Mutating a nanobody against a Streptomyces cupin

The starting design is a nanobody (VHH) of 126 residues that sits against a cupin domain-containing protein from Streptomyces, mainly through its CDR3 loop, with help from CDR1. Every structure and effect on binding described here is a computed guess, presumably a reasonable one, and none is measured.

Target, possibly one domain of the protein: MGDEKARETDGPAAAAALGLEPHPEGGWYRRLWTASEQVATERGPRAAATAIHYLLAPGERSRWHRVASDELWLWHSGSPLTLVHAAQPDDADGVRGVLGPDHAAGQSLWAAVPAGRWQSAEAEGPLPALLTCVVAPGFTWSDFTLHRG

Starting binder: QVQLQESGGGLVQAGGSLRLSCAASGRVSDRLVYGWYRQAPGKEREFVATINSGGDTRYADSVKGRFTISRDNAKNTVYLQMNSLKPEDTAVYYCAAVADSEVNFDTITADDWAYWGQGTQVTVSS

Folding the sequences together gives this model.
Amino acid sequence: MGDEKARETDGPAAAAALGLEPHPEGGWYRRLWTASEQVATERGPRAAATAIHYLLAPGERSRWHRVASDELWLWHSGSPLTLVHAAQPDDADGVRGVLGPDHAAGQSLWAAVPAGRWQSAEAEGPLPALLTCVVAPGFTWSDFTLHRG
Amino acid sequence: QVQLQESGGGLVQAGGSLRLSCAASGRVSDRLVYGWYRQAPGKEREFVATINSGGDTRYADSVKGRFTISRDNAKNTVYLQMNSLKPEDTAVYYCAAVADSEVNFDTITADDWAYWGQGTQVTVSS
């Protein structure tokens, strides 16, 4: 009765191999870089930009969240990833895109989420999706809001 | 996800001591940085102490020499030993955590913390 799901009890092997930690929104991440320059914002100084690796395994979701700065999602490998951003979670007129390597199928290697928009994502296939996410001005947790629903 | 739970608060007379504990649970990593903050009624939340994954510590000037932060990675627990307590130390004390890769330990601000506990009340009577 051993099934294949018993091998991924706390996350995928790729997350462990890359030293990634659980993200509050779902998935796995690690801070890669924090720009040395700071910029002023309405909420105080922030790094000019920050970058993380982000891994989203099959069956995991980047839950609806928003960040007070612009965010780039840069796809690297694995399954394609559907990314949605909208004025409200589950809004019918949200912007949807698929990140991945198949340009003929309309997939893109990157997408931008404007500051303050709600965003959500899920992997579209059997492999974890690996990305870099860049936030500019840089990410702090006080700028992060997770939707409770 | 990481959950933080403080304990050890209570009522103590001025000059006394308390030890606060913060138990981390969930997907806890040895690479977390921990901090203690406090908030008195009508005041902004204030930094108290922090400890990085390597055991380096920093303290607010108002508590230096009286408070000691420490950590026990085997128990995923952070401590704040508070000695020589004053009525001005009365506050709700909060534990916080963030991955060490997300911060520069020397410049951490209240905006940088990913996880917060629910807080524990410390009351110092005169």
């Amino acid at each position: 009765m051993g099934d294949e799901k018993a091998r991924e009890t706390d996350g995928p092997a790729a997350a462990a191999a890359l030293g990634l930690e659980p993200h509050p929104e779902g998935g796995w991440y690690r801070r890669l870089w924090t720009a040395s320059e700071q910029v002023a914002t309405e909420r105080g100084p922030r790094a000019a930009a920050t970058a993380i690796h982000y891994l989203l395994a099959p069956g995991e979701r980047s839950r609806w969240h928003r960040v007070a700065s612009d965010e780039l999602w840069l796809w690297h490998s694995g399954s394609p990833l559907t990314l949605v951003h909208a004025a409200q979670p589950d809004d019918a007129d949200g912007v949807r895109g698929v990140l991945g390597p198949d340009h003929a199928a309309g997939q893109s290697l990157w997408a931008a989420v404007p500051a303050g928009r709600w965003q959500s994502a899920e992997a579209e296939g059997p492999l974890p999706a690996l990305l870099t996410c860049v936030v500019a001005p840089g990410f702090t947790w006080s700028d992060f809001t997770l939707h409770r629903g | 996800q990481v959950q933080l739970q403080e304990s050890g608060g209570g009522l103590v007379q001025a000059g006394g001591s308390l030890r606060l504990s913060c138990a981390a649970s969930g997907r806890v990593s040895d690479r977390l940085v921990y901090g203690w903050y406090r908030q008195a009624p009508g005041k902004e939340r204030e930094f108290v102490a922090t400890i990085n994954s390597g055991g380096d510590t920093r303290y607010a000037d108002s508590v230096k020499g009286r408070f000691t932060i420490s950590r026990d990675n085997a128990k995923n627990t952070v401590y704040l030993q508070m000695n020589s307590l004053k009525p001005e130390d009365t506050a709700v004390y909060y534990c916080a955590a963030v991955a060490d890769s997300e911060v520069n330990f020397d410049t951490i601000t209240a905006d940088d913390w990913a996880y917060w506990g629910q807080g524990t009340q410390v009351t110092v009577s005169s």

Numbering is sequential along each chain rather than by an antibody scheme, and all mutations are in the binder. In CDR3, E102 reaches target Y29, R31 and W141, while D111 meets target R46 and the stretch from T140 to S142. Binder A114 rests on target W141, and binder Y115 touches target P22 and P24. In CDR1, R27 lies against target P22 and W28, and binder S29 hydrogen-bonds to target E21. Each step mutates the incumbent, the best design so far.

Step 1. Problem: S101Y replaces a CDR3 serine that grazes target R30 and R31. Would dropping it mean missing a better binder? Solution: No, drop it; predicted binding declines. The variant has no reliable placement, so its contacts are unknown, though a large ring may fit poorly beside the two arginines.

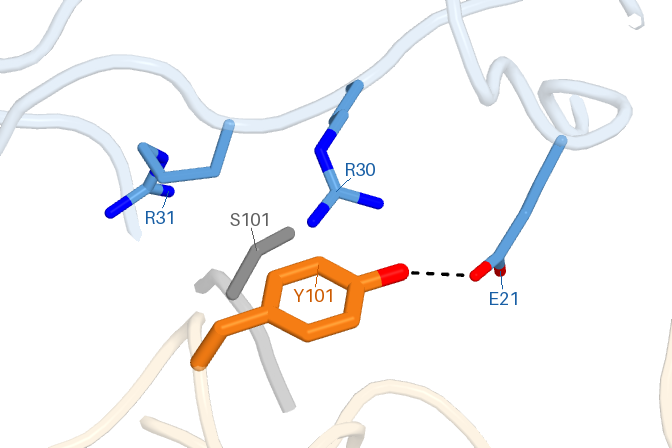
S101Y near target E21, R30 and R31, with the old side chain gray, the new one orange and target residues blue. The close-ups each come from a single predicted structure, whose polar contacts are dashed; the text counts only contacts that most of the models share.

Step 2. Problem: E102W and D112I come together in CDR3. E102 hydrogen-bonds to target Y29 and W141 and forms a salt bridge with target R31; binder D112 only brushes target T140 and W141. Does this variant hold on more tightly? Solution: Seemingly not; its predicted grip loosens sharply. No trustworthy pose emerges. Losing the glutamate's polar network is the likely cause, but the two mutations are not separated.

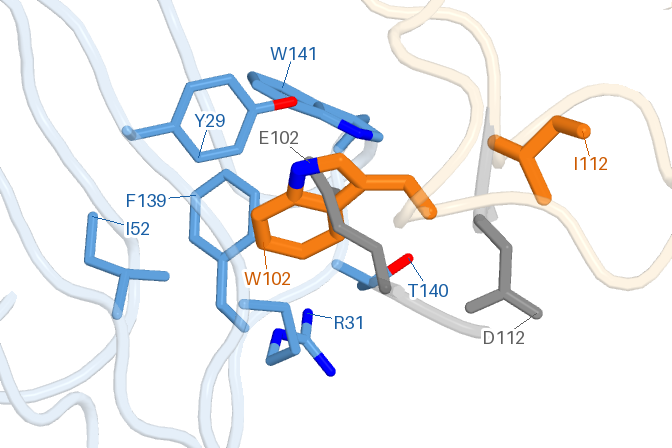
E102W and D112I with target Y29, R31, T140 and W141.

Step 3. Problem: Y115, at the end of CDR3, hydrogen-bonds to the backbone of target P22 and leans on target P24. May I ask whether Y115L is bad news for binding? Solution: It is neither good nor bad in the prediction, and the incumbent stays. Leucine makes no lasting target contact, which suggests that the tyrosine's contacts contribute little.

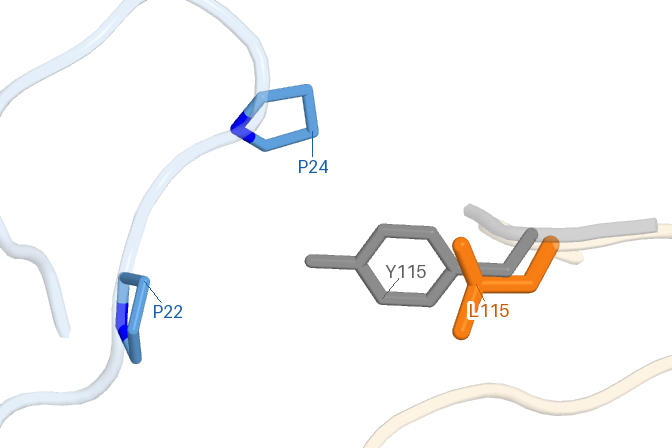
Y115L beside target P22 and P24.

Step 4. Problem: S101N and D111G change the serine near target R30 and R31 and the aspartate that pairs with target R46 and hydrogen-bonds to target S142. Would discarding the pair cost us a better binder? Solution: No, discard it; computed binding weakens. The pose is uncertain. Glycine removes the charge and may loosen the loop, although S101N could share the blame.

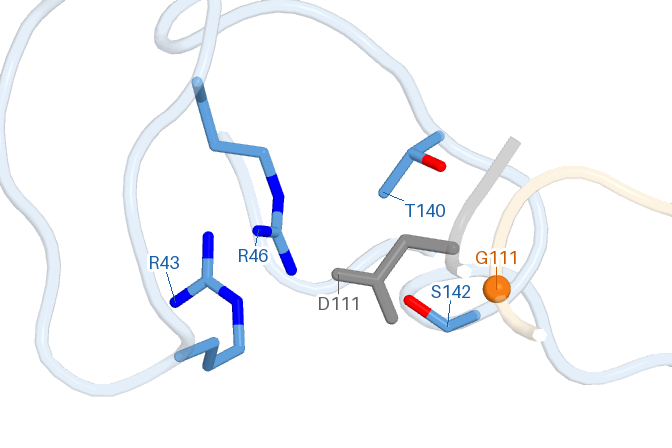
D111G with target R43, R46, T140 and S142.

Step 5. Problem: R27G and A114G remove a CDR1 side chain lying on target P22 and W28 and a CDR3 methyl group lying on target W141. Does the variant grip more firmly? Solution: Apparently not; its modelled hold slackens. It cannot be placed with confidence. Lost packing or added flexibility at either site could be responsible.

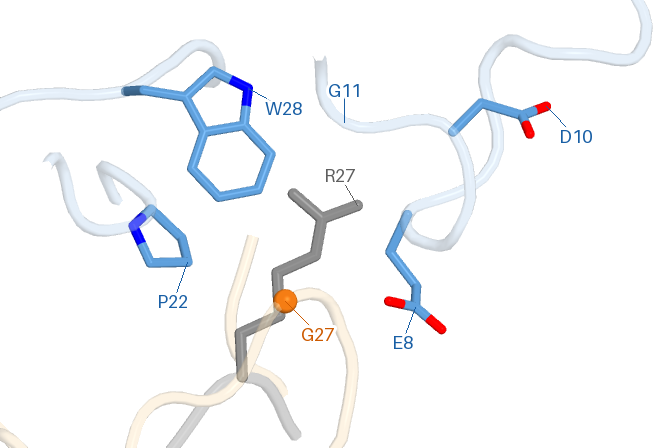
R27G near target D10, P22 and W28.

Step 6. Problem: R27W puts an aromatic side chain where arginine meets target P22 and W28. Is that bad news for binding? Solution: Yes, the prediction is worse, and the starting design remains the incumbent. There is no dependable structure to inspect. The site may prefer arginine's charge or flexible reach, which neither tryptophan nor glycine supplies.

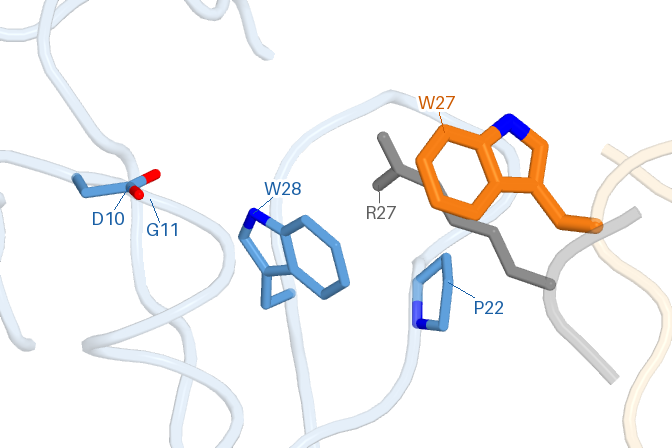
R27W near target D10, G11, P22 and W28.

Step 7. Problem: A114M lengthens the small CDR3 side chain resting on target W141. Would leaving it out mean missing a better binder? Solution: Yes, keep it; predicted binding is far better, and this becomes the incumbent. Methionine lies against both target P24 and W141, probably filling a nonpolar space that alanine cannot span. The gain comes even though binder S29 loses its hydrogen bond to target E21 and binder Y115 lets go of target P22 and P24.

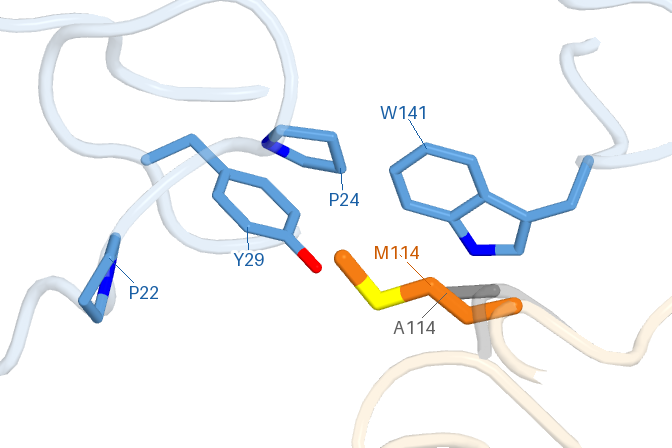
A114M among target P22, P24, Y29 and W141.

Step 8. Problem: D111M replaces the aspartate that forms a salt bridge with target R46 and shares backbone hydrogen bonds with target W141 and S142. Does this variant hold the target more tightly? Solution: Seemingly not; its computed grip is far looser. No convincing pose is found. Methionine offers neither the negative charge nor comparable hydrogen bonding, so this site seems to need more than packing.

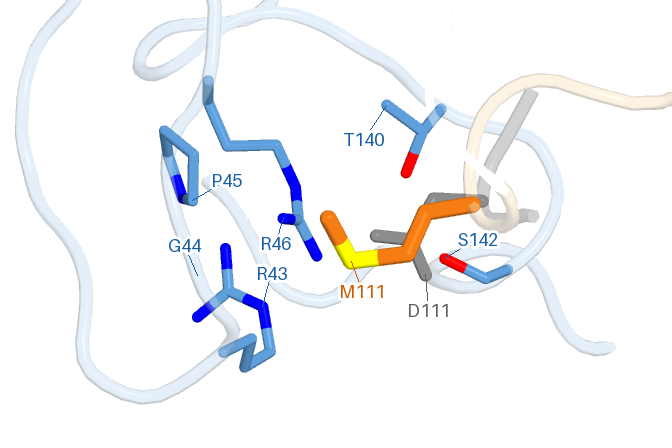
D111M with target R43, R46, T140 and S142.

Step 9. Problem: M114Y puts a ring in place of the methionine touching target P24 and W141. Might that be bad news? Solution: Yes, very bad news for predicted binding, so M114 stays. The variant's placement is unresolved. A rigid, polar-tipped tyrosine may be unable to settle into a space that suits a flexible nonpolar chain.

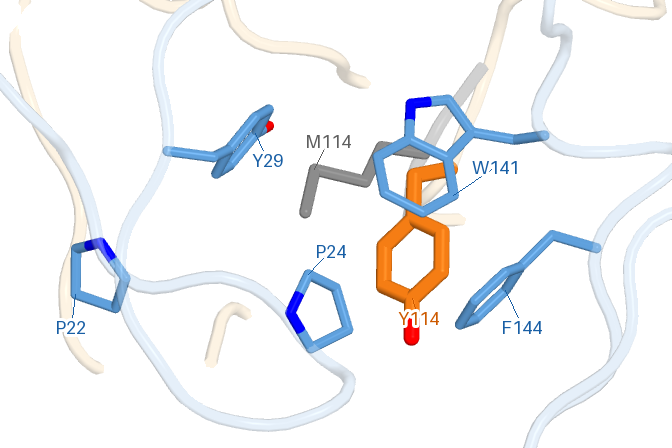
M114Y among target P24, Y29, W141 and F144.

Step 10. Problem: A99N and S101D change two CDR3 residues, an alanine with no stable target contact and a serine that skims target R31. If I drop the pair, do I miss a better binder? Solution: Yes, keep it; it is predicted to bind better, and both mutations join the incumbent. N99 grazes target Y29, D101 forms a salt bridge with target R30, and binder D101 and E102 both gain packing against target R31. An acid beside two arginines is a plausible explanation, but neither mutation is tested alone.

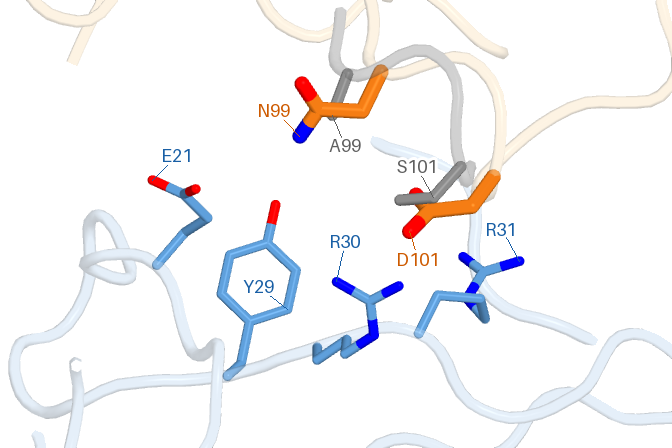
S101D and A99N with target E21, Y29, R30 and R31.

Step 11. Problem: W113Y shrinks a CDR3 aromatic residue that only brushes target W141. Does the variant hold on more tightly? Solution: Seemingly yes; modelled binding improves, and Y113 is carried forward. Its contact with target W141 is just as faint, while binder T107 now rests on target Q38. The loop may settle differently, but the contacts at position 113 do not explain the gain.

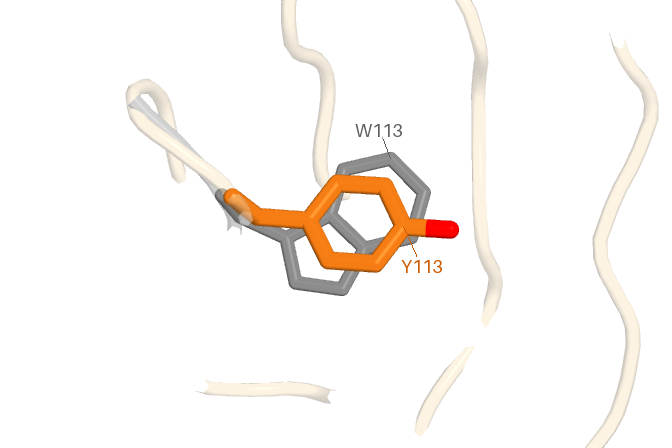
W113Y, with no target residue close enough to be drawn.

Step 12. Problem: D111S and M114G shorten the partner of target R46 and remove the side chain spanning target P24 and W141. May I ask if this is bad news for binding? Solution: Yes, the predicted loss is large. The complex cannot be modelled reliably. The variant probably gives up both a salt bridge and nonpolar packing, and their shares of the loss are unknown.

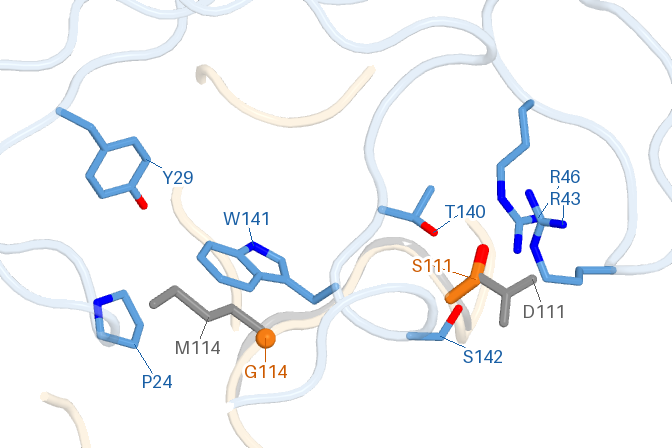
D111S and M114G with target P24, R46, W141 and S142.

Step 13. Problem: T107N alters the CDR3 threonine resting on target Q38. Would setting it aside mean overlooking a better binder? Solution: No, it is expected to bind about the same, so T107 stays. Asparagine lies against target Q38 too, suggesting that either small polar side chain can serve here.

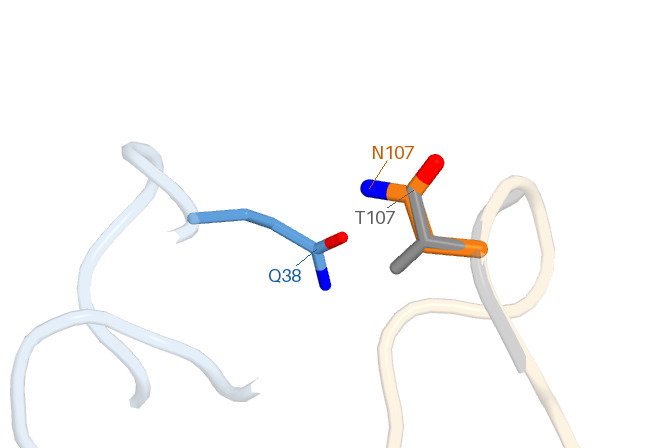
T107N beside target Q38.

Step 14. Problem: D101G and D111Y remove two acids. In the incumbent's model, D101 now only skims target R30, R31 and T34, while binder D111 keeps its salt bridge to target R46. Is the variant's hold any tighter? Solution: Seemingly not; its predicted grip loosens greatly. G101 grazes target R31. Binder Y111 hydrogen-bonds to the backbone of target R43 and lies against target G44, R46, T140 and S142, but the salt bridge and the backbone bonds to target W141 and S142 are gone. The new contacts seem a poor exchange, though D101G may also contribute.

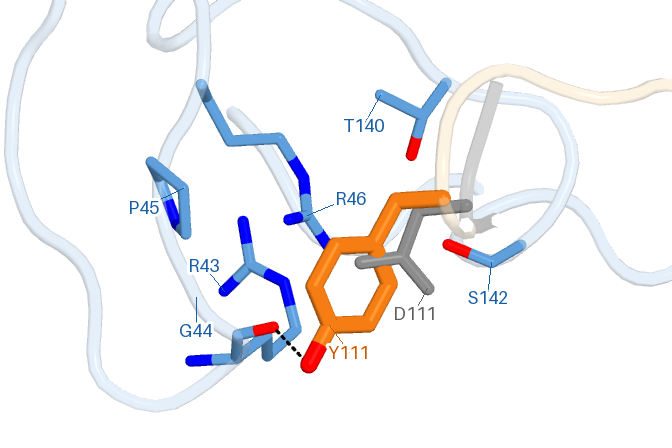
D111Y with target R43, G44, R46, T140 and S142.

Step 15. Problem: V103D puts a charge on a CDR3 position with no persistent target contact. Is this bad news for the binder? Solution: Yes, computed binding is far worse. The pose is unreliable, and contacts do not explain the result. Valine may help shape the loop next to binder E102 in a way that aspartate cannot.

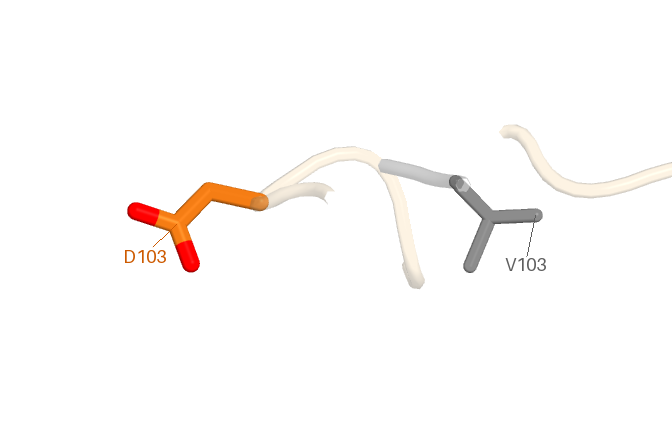
V103D laid onto the earlier design's pose, with no target residue close enough to be drawn.

Step 16. Problem: D111Q puts a longer, neutral amide in place of the acid that engages target R46 and S142. Would dropping it mean missing a better binder? Solution: No, drop it; predicted binding falls steeply. Glutamine keeps the backbone bonds to target W141 and S142, and hydrogen-bonds to target R46 and the backbone of target R43. However, the salt bridge and the additional hydrogen bond to target S142 disappear, and binder T107 leaves target Q38. Together with the other replacements here, this suggests that polarity alone cannot stand in for aspartate's charge and short reach.

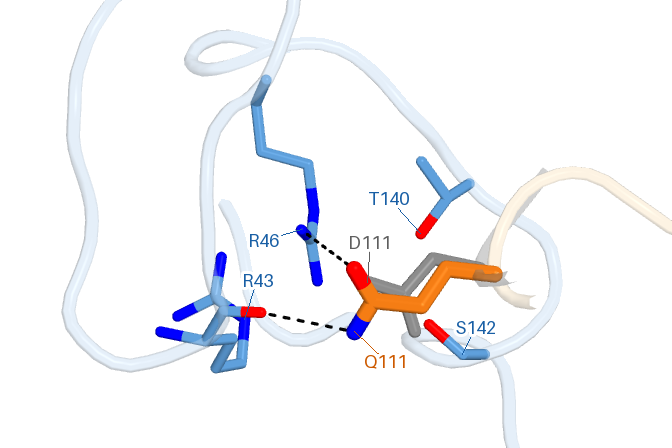
D111Q with target R43, R46, T140 and S142.

Step 17. Problem: D112E adds one methylene group to a CDR3 acid that lightly touches target T140 and W141. Does this variant cling more tightly? Solution: Apparently not; its modelled grip loosens, and the incumbent stands. Glutamate touches the same residues just as lightly, while binder T107 loses its contact with target Q38. Since the charge is unchanged, the extra length may disturb the loop's shape.

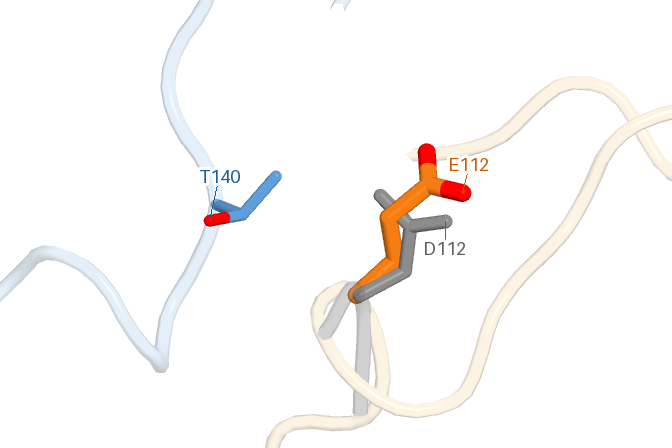
D112E beside target T140.

The best design overall is the incumbent from step 11, carrying A99N, S101D, W113Y and A114M. It is predicted to bind far better than the start, and its interface is modelled with moderate confidence.

Final binder: QVQLQESGGGLVQAGGSLRLSCAASGRVSDRLVYGWYRQAPGKEREFVATINSGGDTRYADSVKGRFTISRDNAKNTVYLQMNSLKPEDTAVYYCAAVNDDEVNFDTITADDYMYWGQGTQVTVSS

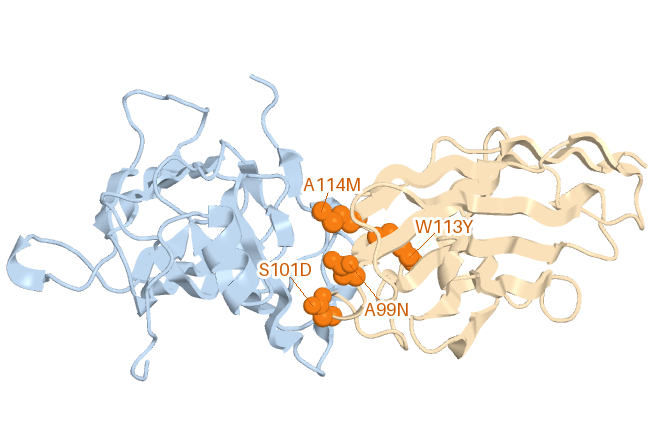
The whole final complex, with the target pale blue, the binder pale orange and the side chains that differ from the start as orange spheres.

What does this target want from a binder? The predictions favor an interface carried by three CDR3 positions. At 111 they favor aspartate, which pairs with target R46 while its backbone bonds to target W141 and S142. At 114 they favor methionine, a flexible nonpolar chain spanning target P24 and W141. At 102 they favor keeping the glutamate that engages target Y29, R31 and W141, although its only replacement comes with a second mutation.

Around this core, the predictions favor binder R27, which ends up against target P22 with a salt bridge to target E21, and tyrosine at binder position 113. They also favor binder N99 and D101 as a pair, though the latter's salt bridge does not persist. Binder positions 107 and 115 tolerate the substitutions tried. The changes to avoid are a neutral residue at 111, tyrosine at 101 or 114, and tryptophan at 27. Binder V103 and D112 are also best left alone: despite little or no target contact, the mutations tried there weaken predicted binding.